Q: The target is a MobA-like NTP transferase domain-containing protein from Verrucomicrobiota, and the starting design is a 74-residue minibinder.

Target: MMQYLDNNSFFPESKISSNHGKDICEAVILAGGKSSRMGKDKCSLTLSGRTLLDHTKEALLSAGFDPQVIVNDLLPNLGPIGGVVTALQKTKRHCVMFLGCDMPFLSGRLLNDFFEMAMQADTAIFSKHFKGFGFPFLIYCNELVKVQEQISTGEFSLQLLAKKLSARPWLPSKLFESQLFNINSPEDFIEAKRRIRDR

Starting design: GSEELLRRIFEGARKYEDPAERVRFVMASLGAALGQPFSPETVEVLAFIYSQRGATDENLRRLIRNLAEAAEEQ

This is the structural model for those sequences.
């Protein structure tokens, strides 16, 4: 909510309705926790002079969202679901779109395509990869009870949460495939640097 | 080994009738055993969720196992 001097937010919408549907959605980056395989805070690693977190913020800004970052969620030991329940409990919007910082190549266009599909569905939407559901994903605030029910089962994985929510999969188009690269290991980080050099 | 520890924590927690107290016992016992106490905020949020939903034998076993795994990854 603290977008200092955001020129897009400064101009009244009465003249142009440029933020189609986005006023009902809070964009949240889950930046809490540590990766055991990376040995430290993954979001603070840098590519091209900017942190992985900064890359994610820039993608959201270019898509017309005001990024919110959660570092200390209410349930820090449970993985991403802790950040999900924190955001859903705090938000004043109708839904929340979630990102991690492990996909530094995401573009605003990808996020807008995801969001447009999500706004056509009346259910949670999760990106679907070959290894399962992941970021980005969107959950409506009226589903908070189901998220809490999932937590009470003692199972905290996003895979089981997506199933609990009867989430509709978003299958990214082939044009977006290279943007879906995840950084989960030092080898992935080396590959990310190589991709930047080869652009 | 560690399976015996988790079994003892489960049996201790079952002695409480209140789901919130079961969760508090689990988290206190596991935190002490692993030398990594859970934050009071985490404990109370989980205790609240379970007070609303119940703590069956099945979901309590899963909670214990998954919290132990999360703690070991740190």
């Amino acid at each position: 909510m603290m977008q200092y001097l955001d020129n897009n937010s400064f101009f009244p919408e009465s003249k142009i309705s440029s933020n189609h549907g986005k006023d009902i959605c809070e964009a949240v980056i889950l930046a809490g926790g540590k990766s055991s395989r990376m040995g430290k805070d993954k979001c603070s690693l840098t590519l091209s002079g900017r942190t992985l977190l900064d890359h994610t913020k820039e993608a959201l800004l270019s898509a017309g969202f005001d990024p919110q970052v959660i570092v200390n969620d209410l349930l820090p030991n449970l993985g991403p679901i802790g950040g999900v329940v924190t955001a859903l409990q705090k938000t004043k919007r109708h839904c929340v779109m979630f990102l991690g910082c492990d996909m530094p190549f995401l573009s605003g266009r990808l996020l807008n395509d995801f969001f447009e599909m999500a706004m056509q569905a009346d259910t949670a939407i999760f990106s679907k990869h070959f290894k399962g559901f992941g970021f980005p994903f969107l959950i409506y605030c009226n589903e908070l009870v189901k998220v809490q029910e999932q937590i009470s089962t003692g199972e905290f994985s996003l895979q089981l949460l997506a199933k609990k929510l009867s989430a509709r999969p978003w299958l990214p188009s082939k044009l977006f495939e290279s943007q879906l690269f995840n950084i989960n290991s030092p080898e992935d980080f080396i590959e990310a640097k190589r991709r930047i050099r080869d652009r | 080994g560690s399976e015996e520890l988790l079994r003892r924590i489960f049996e201790g927690a079952r002695k409480y009738e209140d789901p919130a107290e079961r969760v508090r016992f689990v988290m206190a016992s596991l935190g002490a055993a692993l030398g990594q106490p859970f934050s009071p905020e985490t404990v109370e949020v989980l205790a609240f969720i379970y007070s609303q939903r119940g703590a069956t034998d099945e979901n309590l076993r899963r909670l214990i196992r998954n919290l132990a795994e999360a703690a070991e990854e740190q």

How does the binder sit?

A: These structures and binding outcomes are all predictions, and experiments might show something different. On binder helix 3, T42, V45 and L46 rest on the target's L74–P76 loop, while I49, Y50 and R53 meet the target helix around Q148–S152. On binder helix 4, N59, R62, L63 and N66 follow target S152–F156, where that helix runs into a loop.

Q: Does Y50→F/N59→D reduce how well the binder holds on?

A: No, the predicted hold becomes firmer, and this mutant becomes the baseline. Without the tyrosine hydroxyl, binder F50 loses hydrogen bonds to the backbone of target I151, S152 and G154, but still rests against S152. Binder D59 keeps touching target T153 while losing its bond to S152, which binder R53 now bonds with in place of target Q148. These mostly lost bonds don't explain the gain, and neither replacement can be credited alone.

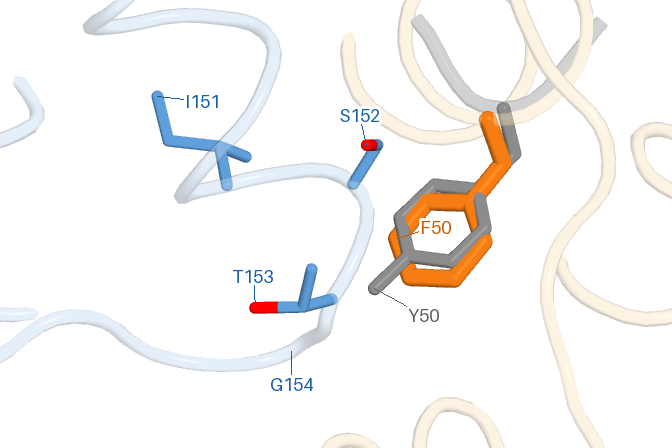
Y50→F beside target I151, S152, T153 and G154, with the old side chain gray, the new one orange and target residues blue. Throughout, dashed lines are the polar contacts of just the one model drawn; the text follows the consensus of the predictions, so the two can differ.

Q: Does L63→Y make the binder stick better?

A: No, predicted binding is far worse, so L63 stays. That leucine lies against target G154 and F156, whereas the mutant cannot be placed reliably. A larger ring with a polar tip may not fit there.

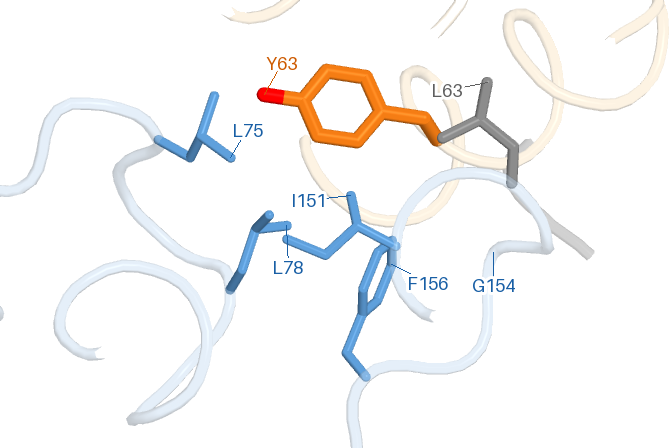
L63→Y with target L75, L78, I151, G154 and F156.

Q: What outcome would you anticipate for R62→N?

A: A predicted improvement, which is carried forward. Like arginine, binder N62 hydrogen-bonds to the backbone of target T153 and touches G154 and E155. Binder R65 gains a salt bridge with target E155, although some contacts elsewhere disappear. The shorter, neutral side chain perhaps leaves that glutamate more available to binder R65.

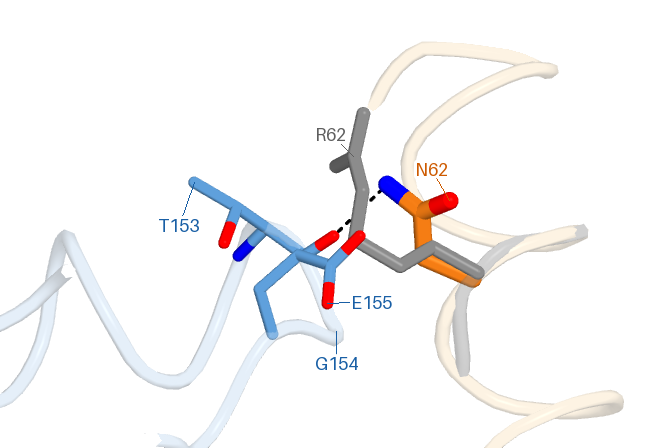
R62→N with target T153, G154 and E155.

Q: Does L46→I make the binder stickier?

A: No, it is modelled as far less sticky, and the baseline keeps L46. Both isomers touch target L75, but neighboring binder V45 loses its contact with that leucine, even as contacts appear elsewhere. Isoleucine branches closer to the backbone, which may disturb how the helix settles against the loop.

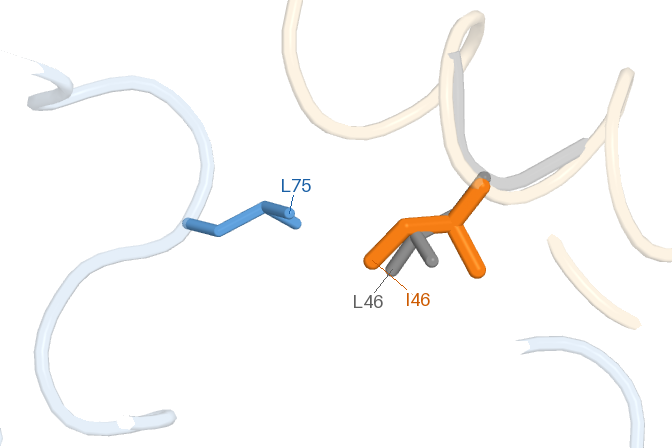
L46→I beside target L75, with the old binder laid onto the new pose.

Q: True or false: I49→V strengthens binding.

A: False; computed binding gets much weaker, so I49 remains. The isoleucine nestles against target Q148, I151 and S152, while the mutant has no dependable bound arrangement. Valine is only one carbon smaller, which suggests that reach matters here.

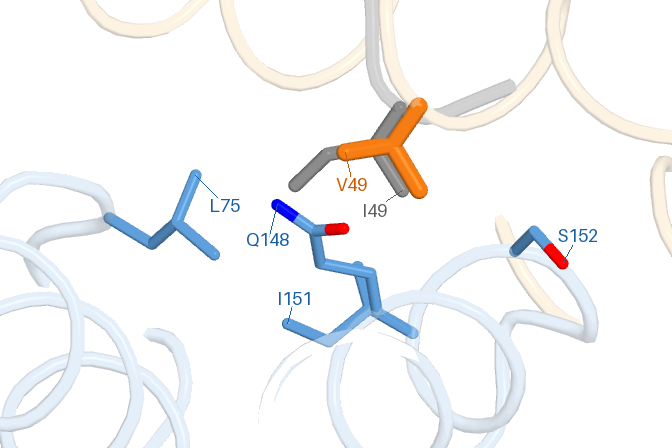
I49→V with target L75, Q148, I151 and S152.

Q: Does E73→R loosen the binder's hold?

A: No, the hold is predicted to tighten, and R73 joins the baseline. The glutamate only grazes target S36, and the arginine only grazes target N77. Elsewhere, binder L67 gains a hydrophobic contact with target L78. The benefit may be indirect, since the replacement's own contacts hardly explain it.

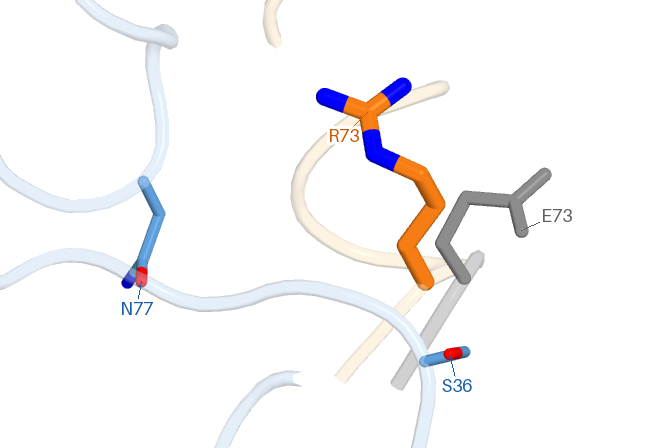
E73→R with target S36 and N77.

Q: Does V45→F/R53→F help it stick to the target?

A: Yes, predicted binding improves, and both replacements are kept. Binder F45 retains valine's contacts with target L74 and L75 and also reaches V85 and I151. Binder F53 trades a hydrogen bond to target S152 for packing along V145, Q148, E149 and S152. The rings plausibly bury more nonpolar surface, including the carbon portions of polar side chains, though this mutant doesn't separate their contributions.

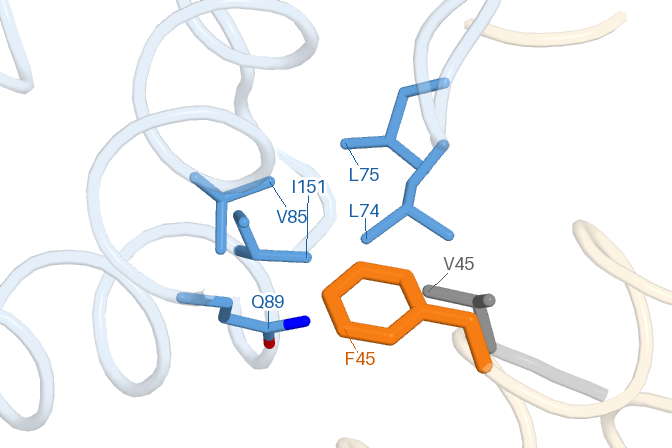
V45→F with target L74, L75, V85, Q89 and I151.

Q: What would you expect from A55→L?

A: A decline in predicted binding, so A55 stays. This binder loop residue just brushes target S152, and leucine finds no consistent partner. Binder D59 and L67 also lose contact with target S152 and L78, respectively. The added bulk seems to have nothing useful to cover.

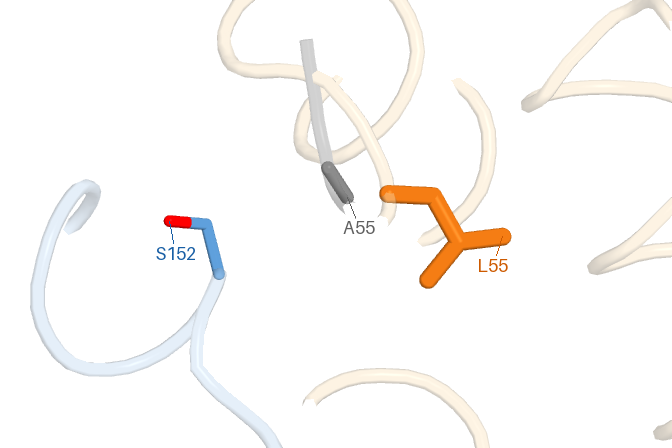
A55→L with target S152.

Q: Is the binder stickier with F45→V/F50→L?

A: No, it is predicted to be much less sticky, and the baseline stands. Binder F45 spans target L74, L75, V85 and I151, and binder F50 leans on target S152; with both rings gone, no trustworthy placement emerges. Lost packing is a likely cause, but the blame cannot be divided between the replacements.

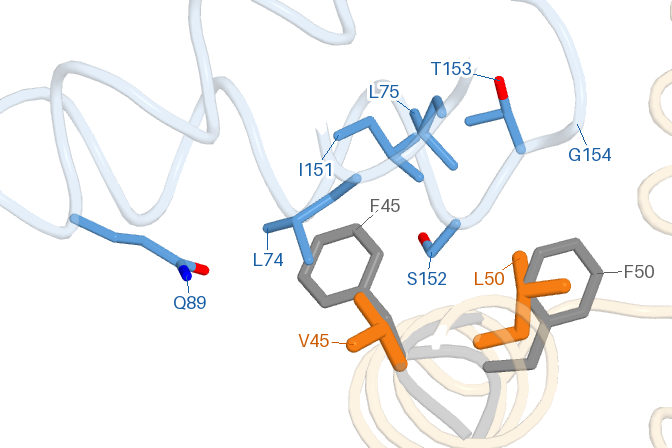
F45→V/F50→L laid onto the earlier design's pose, with target L74, L75, Q89 and I151–G154.

Q: True or false: F45→I/F53→L strengthens binding.

A: False; modelled binding is far weaker, so both phenylalanines remain. Binder I45 touches target L74 and L75 but misses V85 and I151, and binder L53 no longer reaches target V145. Binder I49 also parts from target Q148. Both replacements are hydrophobic, so size and shape apparently matter too.

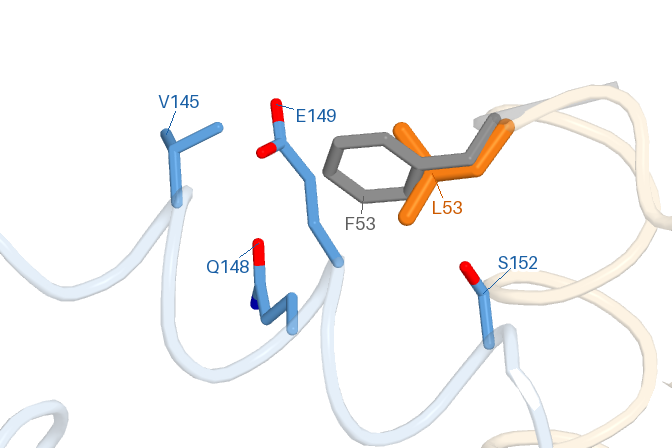
F53→L with target V145, Q148, E149 and S152.

Q: Does F45→M/L46→F reduce the hold on the target?

A: Yes, the predicted hold is greatly reduced, and neither replacement is kept. Of the ring's former partners, binder M45 retains only target V85. Binder F46 meets target F156 instead of L75, and binder T42 loses target P76. Having a ring one position along seems a poor substitute for the baseline's fit against the target's L74–P76 loop, though either replacement could be responsible.

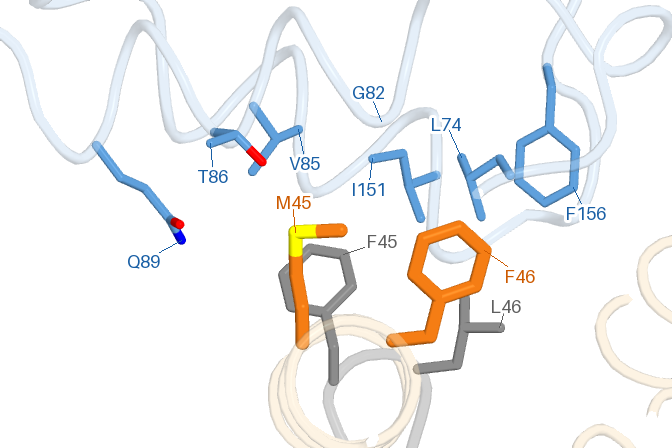
F45→M/L46→F with target L74, G82, V85, T86, Q89, I151 and F156.

Q: What do you anticipate for F45→T/N62→Y?

A: A steep decline in computed binding, leaving the baseline unchanged. The mutant has no convincing position on the target. Small, polar threonine probably cannot cover the hydrophobic patch under binder F45, and tyrosine may be too bulky where binder N62 bonds to the backbone of target T153. The two effects cannot be told apart here.

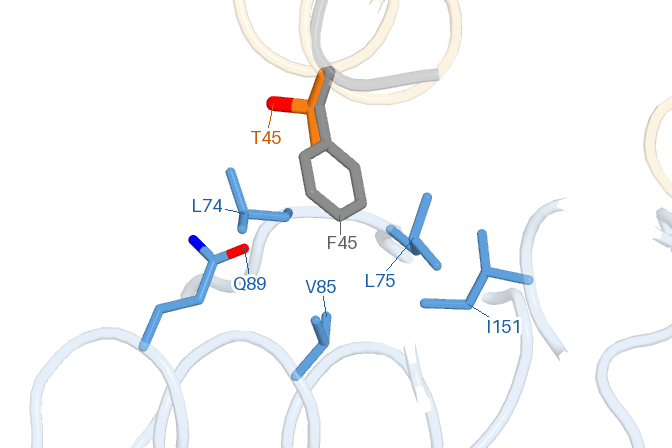
F45→T laid onto the earlier design's pose, with target L74, L75, V85, Q89 and I151.

Q: Does F53→S make this binder stickier?

A: No, it is expected to be less sticky, so F53 stays. The ring covers target V145, Q148, E149 and S152, whereas serine scarcely reaches S152. As a lone replacement, this supports a contribution from F53 itself, probably through broad contact with the target helix.

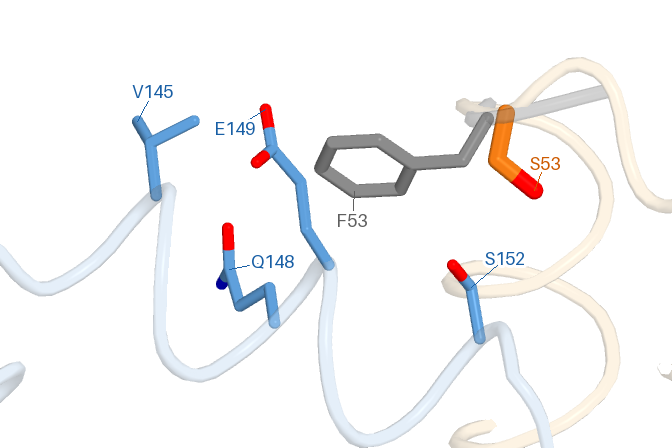
F53→S with target V145, Q148, E149 and S152.

Q: True or false: I49→Q/D59→G strengthens binding.

A: False; predicted binding is essentially unchanged, and the baseline is retained. Binder Q49 loses isoleucine's contact with target S152, but still lies against Q148 and I151 and adds a hydrogen bond to Q148. Binder G59 only skims target S152–G154, where aspartate rests on S152 and T153. Glutamine may supply the reach that valine lacks, although one replacement could be offsetting the other.

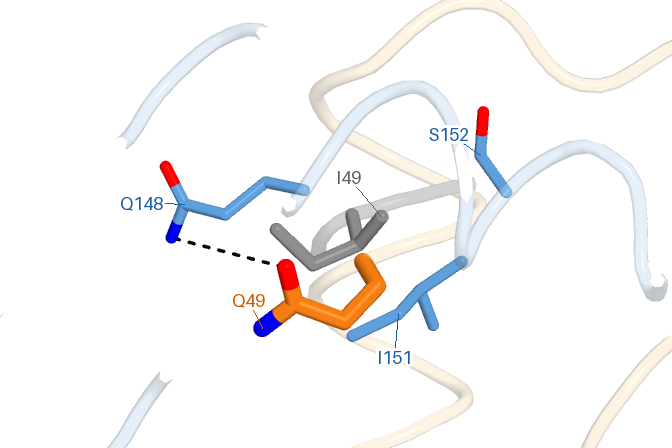
I49→Q with target Q148, I151 and S152.

Q: Does I49→V/A70→M weaken the hold?

A: Yes, the modelled hold is far weaker, and the mutant is set aside. The binder sits differently, with V49 on target L75 and P76, away from isoleucine's partners Q148, I151 and S152. Binder A70 lightly touches target N77 and L78, whereas binder M70 meets target D6, L74, Q89 and K90. Since I49→V alone is already very unfavorable, methionine's effect is unclear.

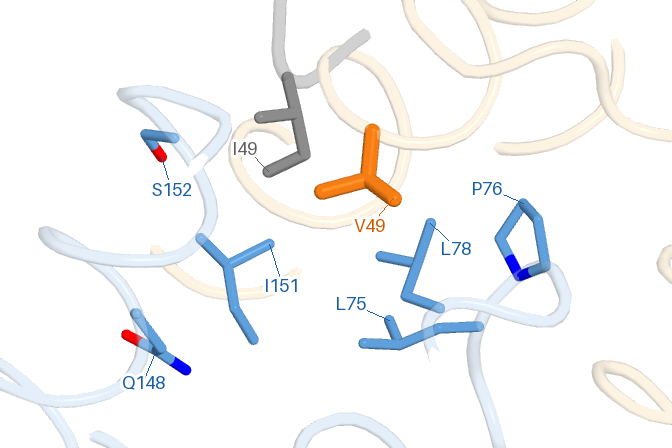
I49→V with target L75, P76, L78, Q148, I151 and S152.

Q: Which design comes out best overall?

A: The one carrying V45→F/Y50→F/R53→F/N59→D/R62→N/E73→R. It is predicted to bind far better than the starting design, with a confidently modelled interface.

Final design: GSEELLRRIFEGARKYEDPAERVRFVMASLGAALGQPFSPETVEFLAFIFSQFGATDEDLRNLIRNLAEAAERQ

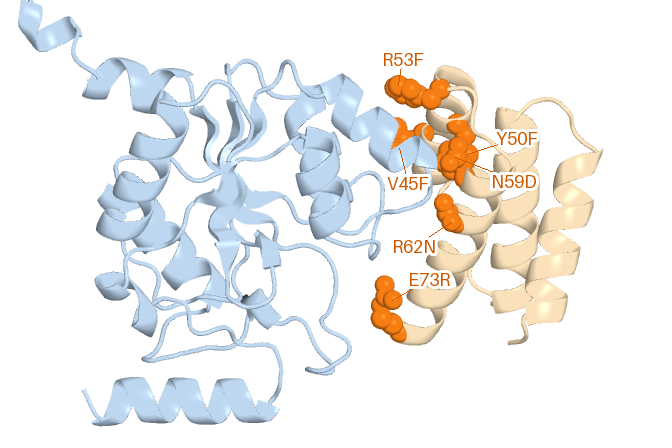
The final complex, with the target pale blue, the binder pale orange and side chains that differ from the start as orange spheres.

Q: What does this target want from a binder?

A: The predictions favor a broad hydrophobic face on binder helix 3. That means an aromatic ring at 45 spanning target L74, L75, V85 and I151, and another at 53 along target V145–S152. Between them, they favor leucine at 46 against target L75 and a side chain at 49 long enough to reach target Q148 and I151. Binder F50 rests on target S152 without needing a hydroxyl.

On binder helix 4, the favored arrangement is more polar. N62 and N66 bond to the backbone of target T153 and G154, and binder R65 pairs with target E155, while binder L63 and L67 cover target F156 and L78.

The predictions disfavor isoleucine at binder position 46, valine at 49, serine at 53, leucine at 55 and tyrosine at 63. Every mutant that gives up F45 also fares far worse, although each carries a second replacement. Even swaps between similar hydrophobic residues can be costly, so side-chain shape appears to matter alongside chemistry.